Reshaping a minibinder against a chemotaxis protein

The target is a chemotaxis signal transduction protein from Haloarculaceae, possibly a single domain of it: MSLKASDSETQTADEDIQVLEFELDGQRYCVMIAAVMEIVDEEPLTKVPSSGRHVLGVMNLRDETTTIIDPTVVFGVDSTAGDRRIIIFDDDSDEQYGWLVDSVHRVSTFKRSDVEEQADAEAIRGLVNRDEDFLIWVDPSVINGESTTL

The starting design is a 79-residue minibinder: SEEEFEELLEELLEYLKEIFGDDLDEDDLYVFYFYDDDGEIVIIVSSPKLGFLAVLYFDKDGRKHIQLFRKKNFRKRRQ

The site on the target includes helical Ile33 and Ala34, a stretch from Val36 to Ile39, and a strand running from Val104 to Val107. These offer hydrophobic side chains and backbone hydrogen-bonding groups, joined by Gln18, Leu20 and the charges of Arg28, Arg62, Arg106 and Asp90. The binder meets them with four strands and nearby loops.

Every structure and outcome here is computed, and none is measured. Each round makes substitutions in the template, the best design so far, and is compared with it.

In the first round, F32Q+K71L seems to hurt predicted binding. In the template, binder Phe32 rests against target Ile39, while binder Lys71 forms a salt bridge with target Asp90 and a hydrogen bond to the backbone of Val36. Leucine's side chain can do neither, and glutamine is less hydrophobic than phenylalanine. The variant cannot be placed reliably, and either loss could be responsible.

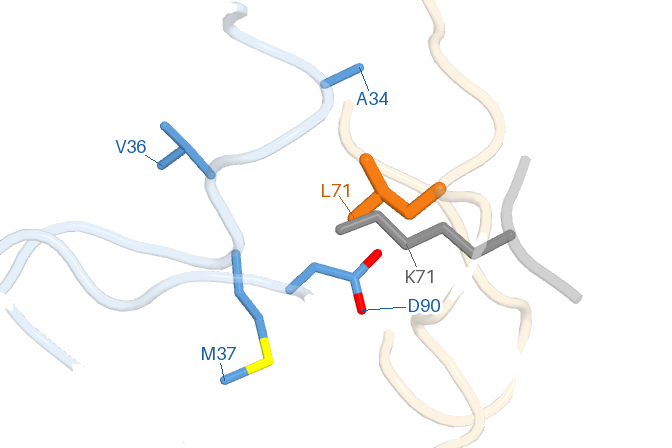
K71L near target Ala34, Val36, Met37 and Asp90, with the old side chain gray, the new one orange and the target's residues blue. The close-ups each come from a single predicted structure, whose polar contacts are dashed; a bond that most other predictions lack is treated as absent in the text.

With D36Y+Q67Y+Q79R in place, the binder is predicted to underperform the template. Its position on the target becomes uncertain. Binder Asp36 lay against target Arg106, Gln67 only grazed target Gln18, and Gln79 had no lasting partner. Removing an acid beside an arginine is a plausible cost, though the substitutions are not tested separately.

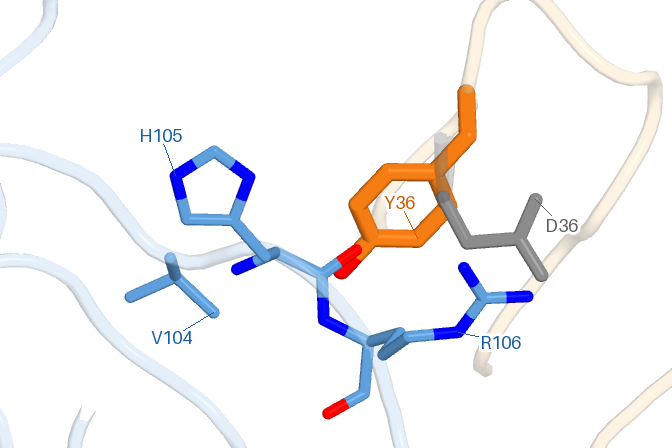
D36Y laid onto the earlier design's pose, beside target Val104, His105 and Arg106.

If D37R+D38I were made, binding would be expected to suffer. Both binder aspartates form salt bridges with target Arg106, and Asp37 also pairs with Arg28 and hydrogen bonds to His105, including backbone to backbone. The substitutions turn an acidic loop positive where it faces arginines, which probably explains why no dependable complex emerges.

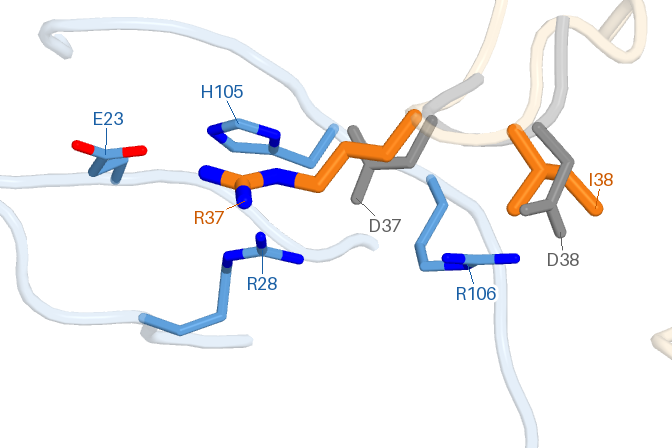
D37R+D38I laid onto the earlier design's pose, near target Glu23, Arg28, His105 and Arg106.

The predicted consequence of F52P+Y57W is greatly strengthened binding. Binder Phe52 had no stable contact, whereas proline nestles against target Met37 and Asp90. At binder position 57, tyrosine touched target Val107, and tryptophan's broader ring covers Gln18 as well.

The binder also shifts. Its Phe32 moves from target Ile39 to Glu38, Ile44 reaches Ile39, Ser46 settles against Met37, and Lys71 loses its salt bridge with Asp90. A closer overall fit may explain the gain, which belongs to the pair. This becomes the template.

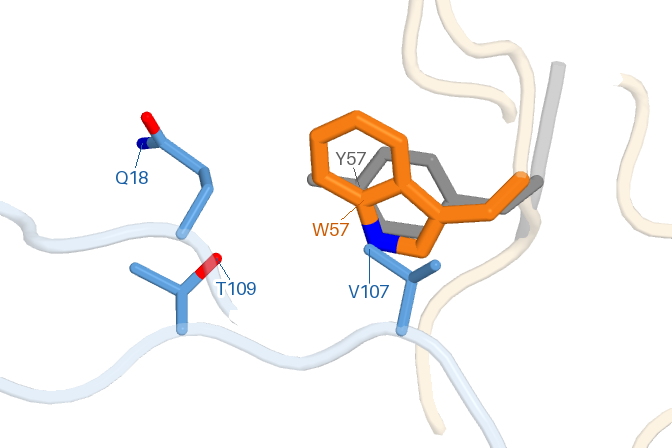
Y57W beside target Gln18, Val107 and Thr109.

On this prediction, S46L+V55T would make binding much weaker. Binder Ser46 hydrogen bonds to the backbone of target Met37, and leucine replaces that small hydroxyl side chain with hydrophobic bulk. Threonine, meanwhile, puts a polar group where binder Val55 touched target Ile33. Either mismatch might account for the lack of a trustworthy binding pose.

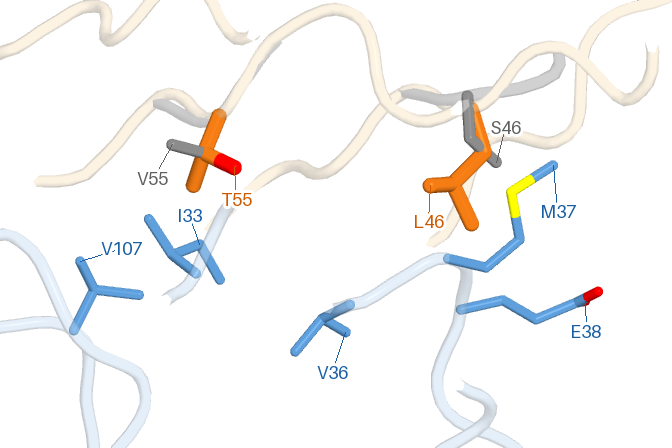
S46L+V55T laid onto the earlier design's pose, with target Ile33, Val36, Met37, Glu38 and Val107.

The F32N+P52F+F69K change seems to hurt predicted binding badly. It alters the binder's Phe32 against target Glu38, Pro52 against Met37 and Asp90, and Phe69 against Ile33 and Ala34. Undoing the proline and bringing a charge to a hydrophobic patch are both plausible costs. The variant has no well-defined placement, so the blame cannot be divided.

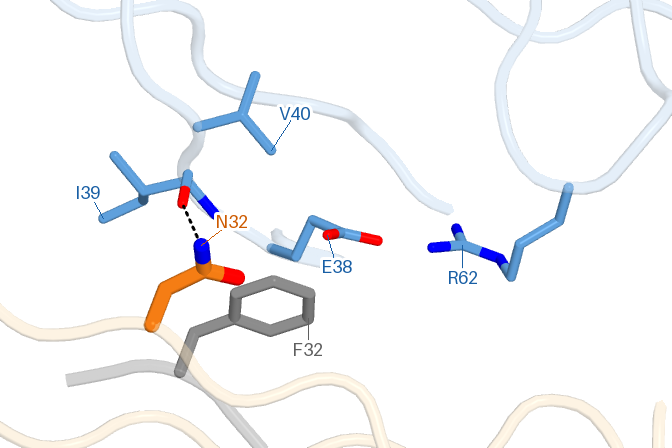
F32N near target Glu38, Ile39, Val40 and Arg62.

With S47H+W57F+F74E in place, the binder is predicted to roughly match the template. Binder Phe57 touches target Gln18 and Val107 as tryptophan did, suggesting that a smaller aromatic ring suffices in this pose. Binder position 47 still only brushes target Met37, and position 74 remains without a partner. The template is unchanged.

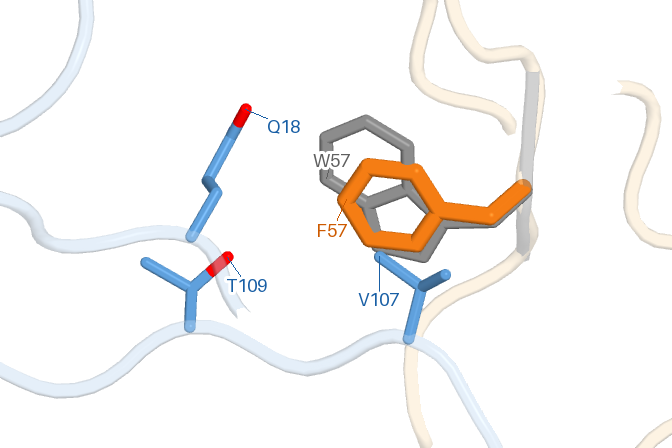
W57F beside target Gln18, Val107 and Thr109, with the old binder laid onto the new pose.

If G51D+W57Q were made, binding would be expected to suffer severely. Binder Gln57 keeps contact with target Val107 and hydrogen bonds to its backbone, but loses Gln18. Binder Asp51 gives up glycine's faint contact with target Met37 and Asp90.

The pose shifts, adding some hydrophobic contacts but costing the binder's Asp36 and Asp38 their hold on target Arg106, and Asp37 its backbone bond to His105. An aromatic ring at 57 may help keep this region seated, although an acid introduced near target Asp90 could also be the problem.

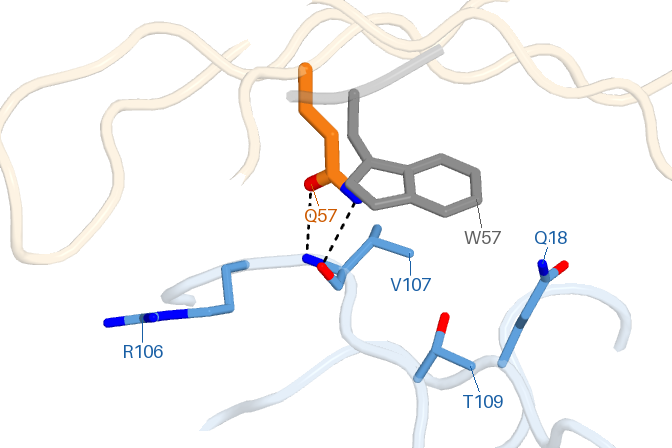
W57Q with target Gln18, Arg106, Val107 and Thr109.

The predicted consequence of H65Q+Q67V is strengthened binding. Binder Val67 sits against target Gln18, which the old glutamine only skimmed, while binder Ile44 loses touch with target Ile39. Valine suits a strand and offers a compact surface, so it is a reasonable suspect for the gain. Binder position 65 has no consistent contact before or after, but could contribute indirectly. Both substitutions enter the template.

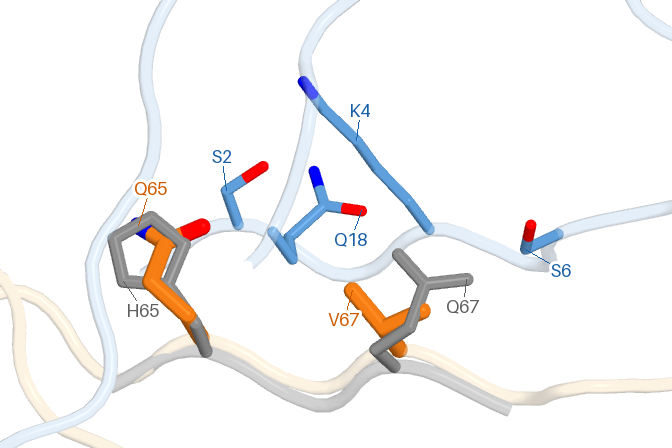
Q67V+H65Q with target Ser2, Lys4, Ser6 and Gln18.

On this prediction, Y15E+D27K would leave binding about the same. Neither binder position, one in the helix and one in a loop, holds on to the target before or after, which may be why the new charges are tolerated. The pose shifts and binder Phe32 regains target Ile39, to no clear benefit. The template stays.

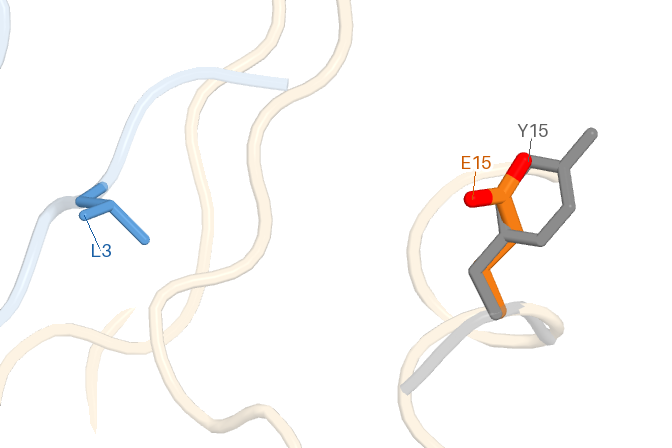
Y15E shown with target Leu3.

The S46K+R63Y change seems to do serious harm to predicted binding. No reliable pose is found. Binder Arg63 had no regular partner, whereas Ser46 both touched target Met37 and bonded to its backbone. Leucine and lysine at 46 have now each accompanied a large loss, suggesting a need for something small and polar, though neither is tried alone.

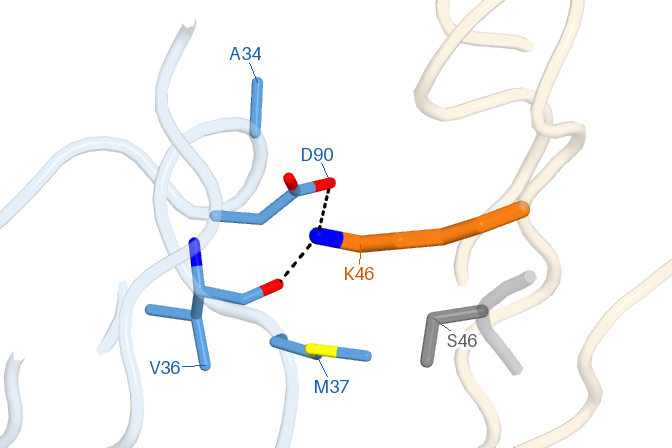
S46K near target Ala34, Val36, Met37 and Asp90.

With Y30L+F32S+P48R in place, the binder is predicted to outbind the template. Binder Leu30 keeps tyrosine's contacts with target Met37 and Arg62. Binder Ser32 touches both target Glu38 and Ile39 and adds a hydrogen bond to the Ile39 backbone. Elsewhere, binder Ile44 recovers target Ile39, and binder Arg77 forms a salt bridge with target Asp90.

Serine may be short enough to let the backbone approach, an advantage the larger glutamine and asparagine of earlier rounds could lack. Binder Arg48 lands near the like charge of target Arg62 and may simply be tolerated. All three are carried into the template.

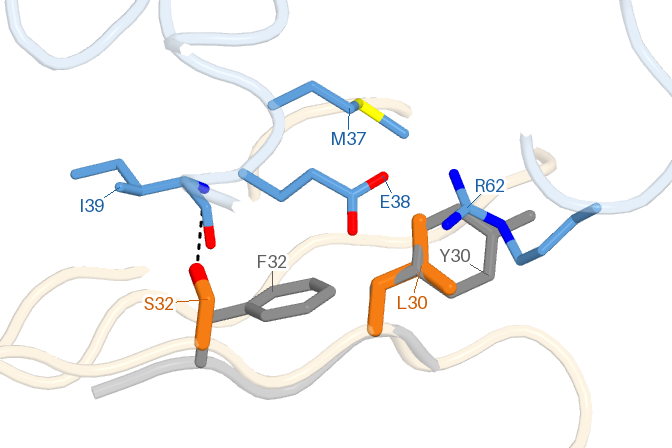
Y30L+F32S beside target Met37, Glu38, Ile39 and Arg62.

If I44L+K49Y+F69Q were made, binding would be expected to stay much as it is. Binder Leu44 adds target Val36 to its contacts with Ile33 and Ile39, while Gln69 gives up Ile33 and Ala34, and Val67 slips off Gln18. Binder position 49 has no steady partner either way. Gains and losses may cancel, or each may matter little. None is kept.

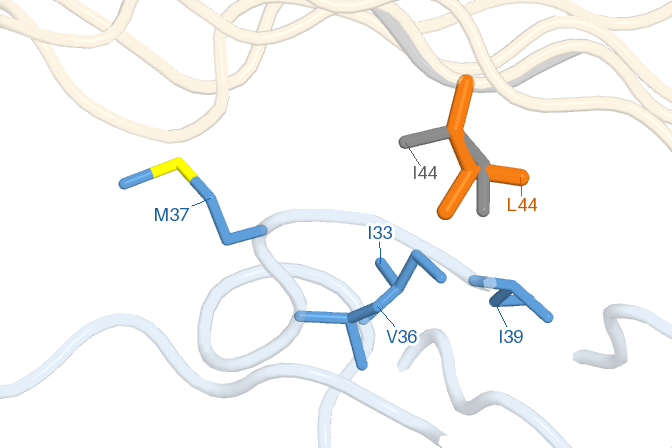
I44L among target Ile33, Val36, Met37 and Ile39.

The predicted consequence of F20Y+D61N+F69Q is essentially preserved binding. Binder positions 20 and 61 make no lasting contact, and Gln69 again leaves target Ile33 and Ala34. The binder's Leu68 picks up Ala34 and its Ile66 takes over Gln18 from Val67, while the Arg77 salt bridge disappears. Phe69 thus looks dispensable, perhaps because neighbors can compensate. The template stands.

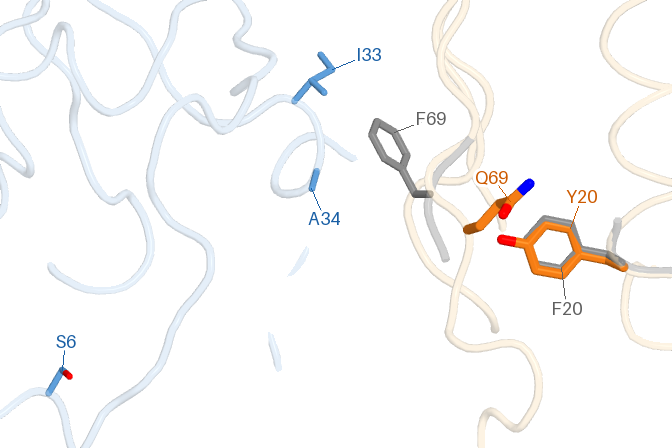
F69Q+F20Y with target Ser6, Ile33 and Ala34.

On this prediction, L30R+K64Y would make binding weaker. Binder Arg30 trades target Met37 for Glu38 and sits close to the positive charge of Arg62. Binder Arg48 swaps its own proximity to Arg62 for a salt bridge with target Glu64, evidently without making up the difference. Since binder position 64 has no stable contact, repulsion and lost hydrophobic contact at 30 are the likelier causes.

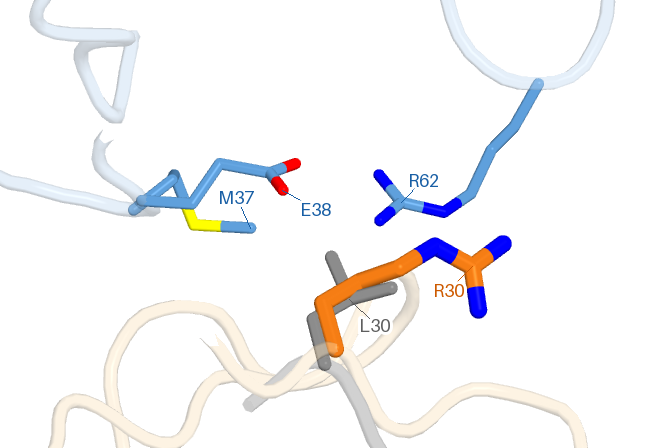
L30R beside target Met37, Glu38 and Arg62.

The I44L+R63E change seems to do little to predicted binding. Binder Leu44 again adds target Val36, Glu63 has no persistent partner, and the binder's Arg77 loses target Asp90. Either isoleucine or leucine appears to serve at 44. Tolerance of a charge reversal at 63 also points toward position 46 in the earlier S46K+R63Y loss. The template is retained.

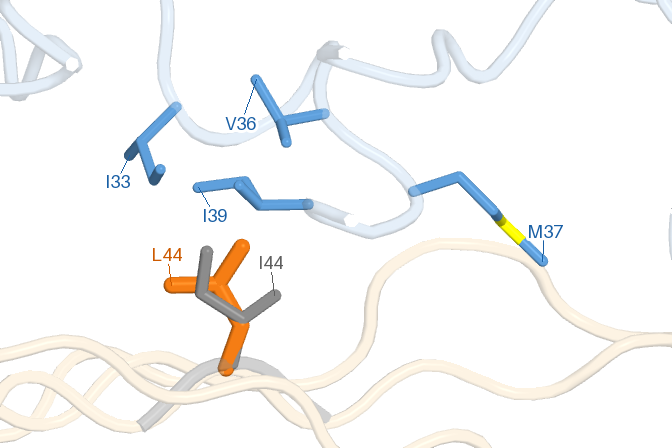
I44L with target Ile33, Val36, Met37 and Ile39.

With F34K+Q65L in place, the binder is predicted to fall far short of the template. Binder Phe34 lay among target Leu20, Ile39, Val104 and Arg106, while Gln65 had no steady contact. Lysine would bring a positive charge into a mostly hydrophobic spot bordered by arginine, a likely reason the variant cannot be docked with confidence.

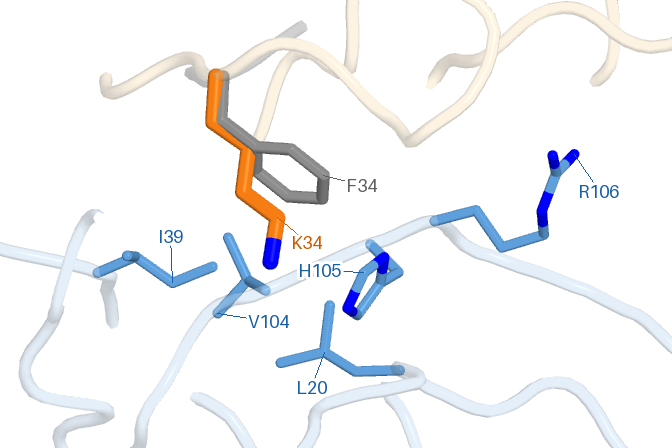
F34K laid onto the earlier design's pose, among target Leu20, Ile39, Val104, His105 and Arg106.

The best design overall carries Y30L+F32S+P48R+F52P+Y57W+H65Q+Q67V. It is predicted to bind far better than the start, with a confidently modelled interface in which binder Lys71 and Arg77 both pair with target Asp90.

Its sequence is: SEEEFEELLEELLEYLKEIFGDDLDEDDLLVSYFYDDDGEIVIIVSSRKLGPLAVLWFDKDGRKQIVLFRKKNFRKRRQ

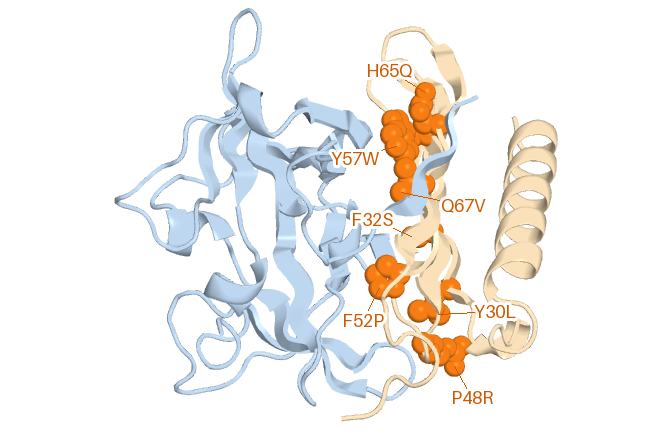
The whole final complex, with the target pale blue, the binder pale orange and side chains that differ from the start as orange spheres.

Because substitutions come in groups, the preferences of individual positions remain inferences. The predictions favor a binder that keeps Phe34 among the target's Leu20, Ile39 and Val104, and aspartates at 36 to 38 facing its Arg28, His105 and Arg106. They favor serines at binder positions 32 and 46, bonded to the target backbone at Ile39 and Met37.

Around these, the favored binder has an uncharged leucine at 30 and proline at 52 against target Met37, isoleucine or leucine at 44 and valine at 55 against Ile33, tryptophan or phenylalanine at 57 over Val107 and Gln18, and compact valine at 67. Lys71 is worth keeping near target Asp90, while the ring at binder position 69 appears optional.

The predictions argue against positive charges at binder positions 30, 34 and 37, bulk at 46, and loss of the aromatic ring at 57. An added hydrogen bond or salt bridge does not ensure better predicted binding when the same design disturbs these core contacts.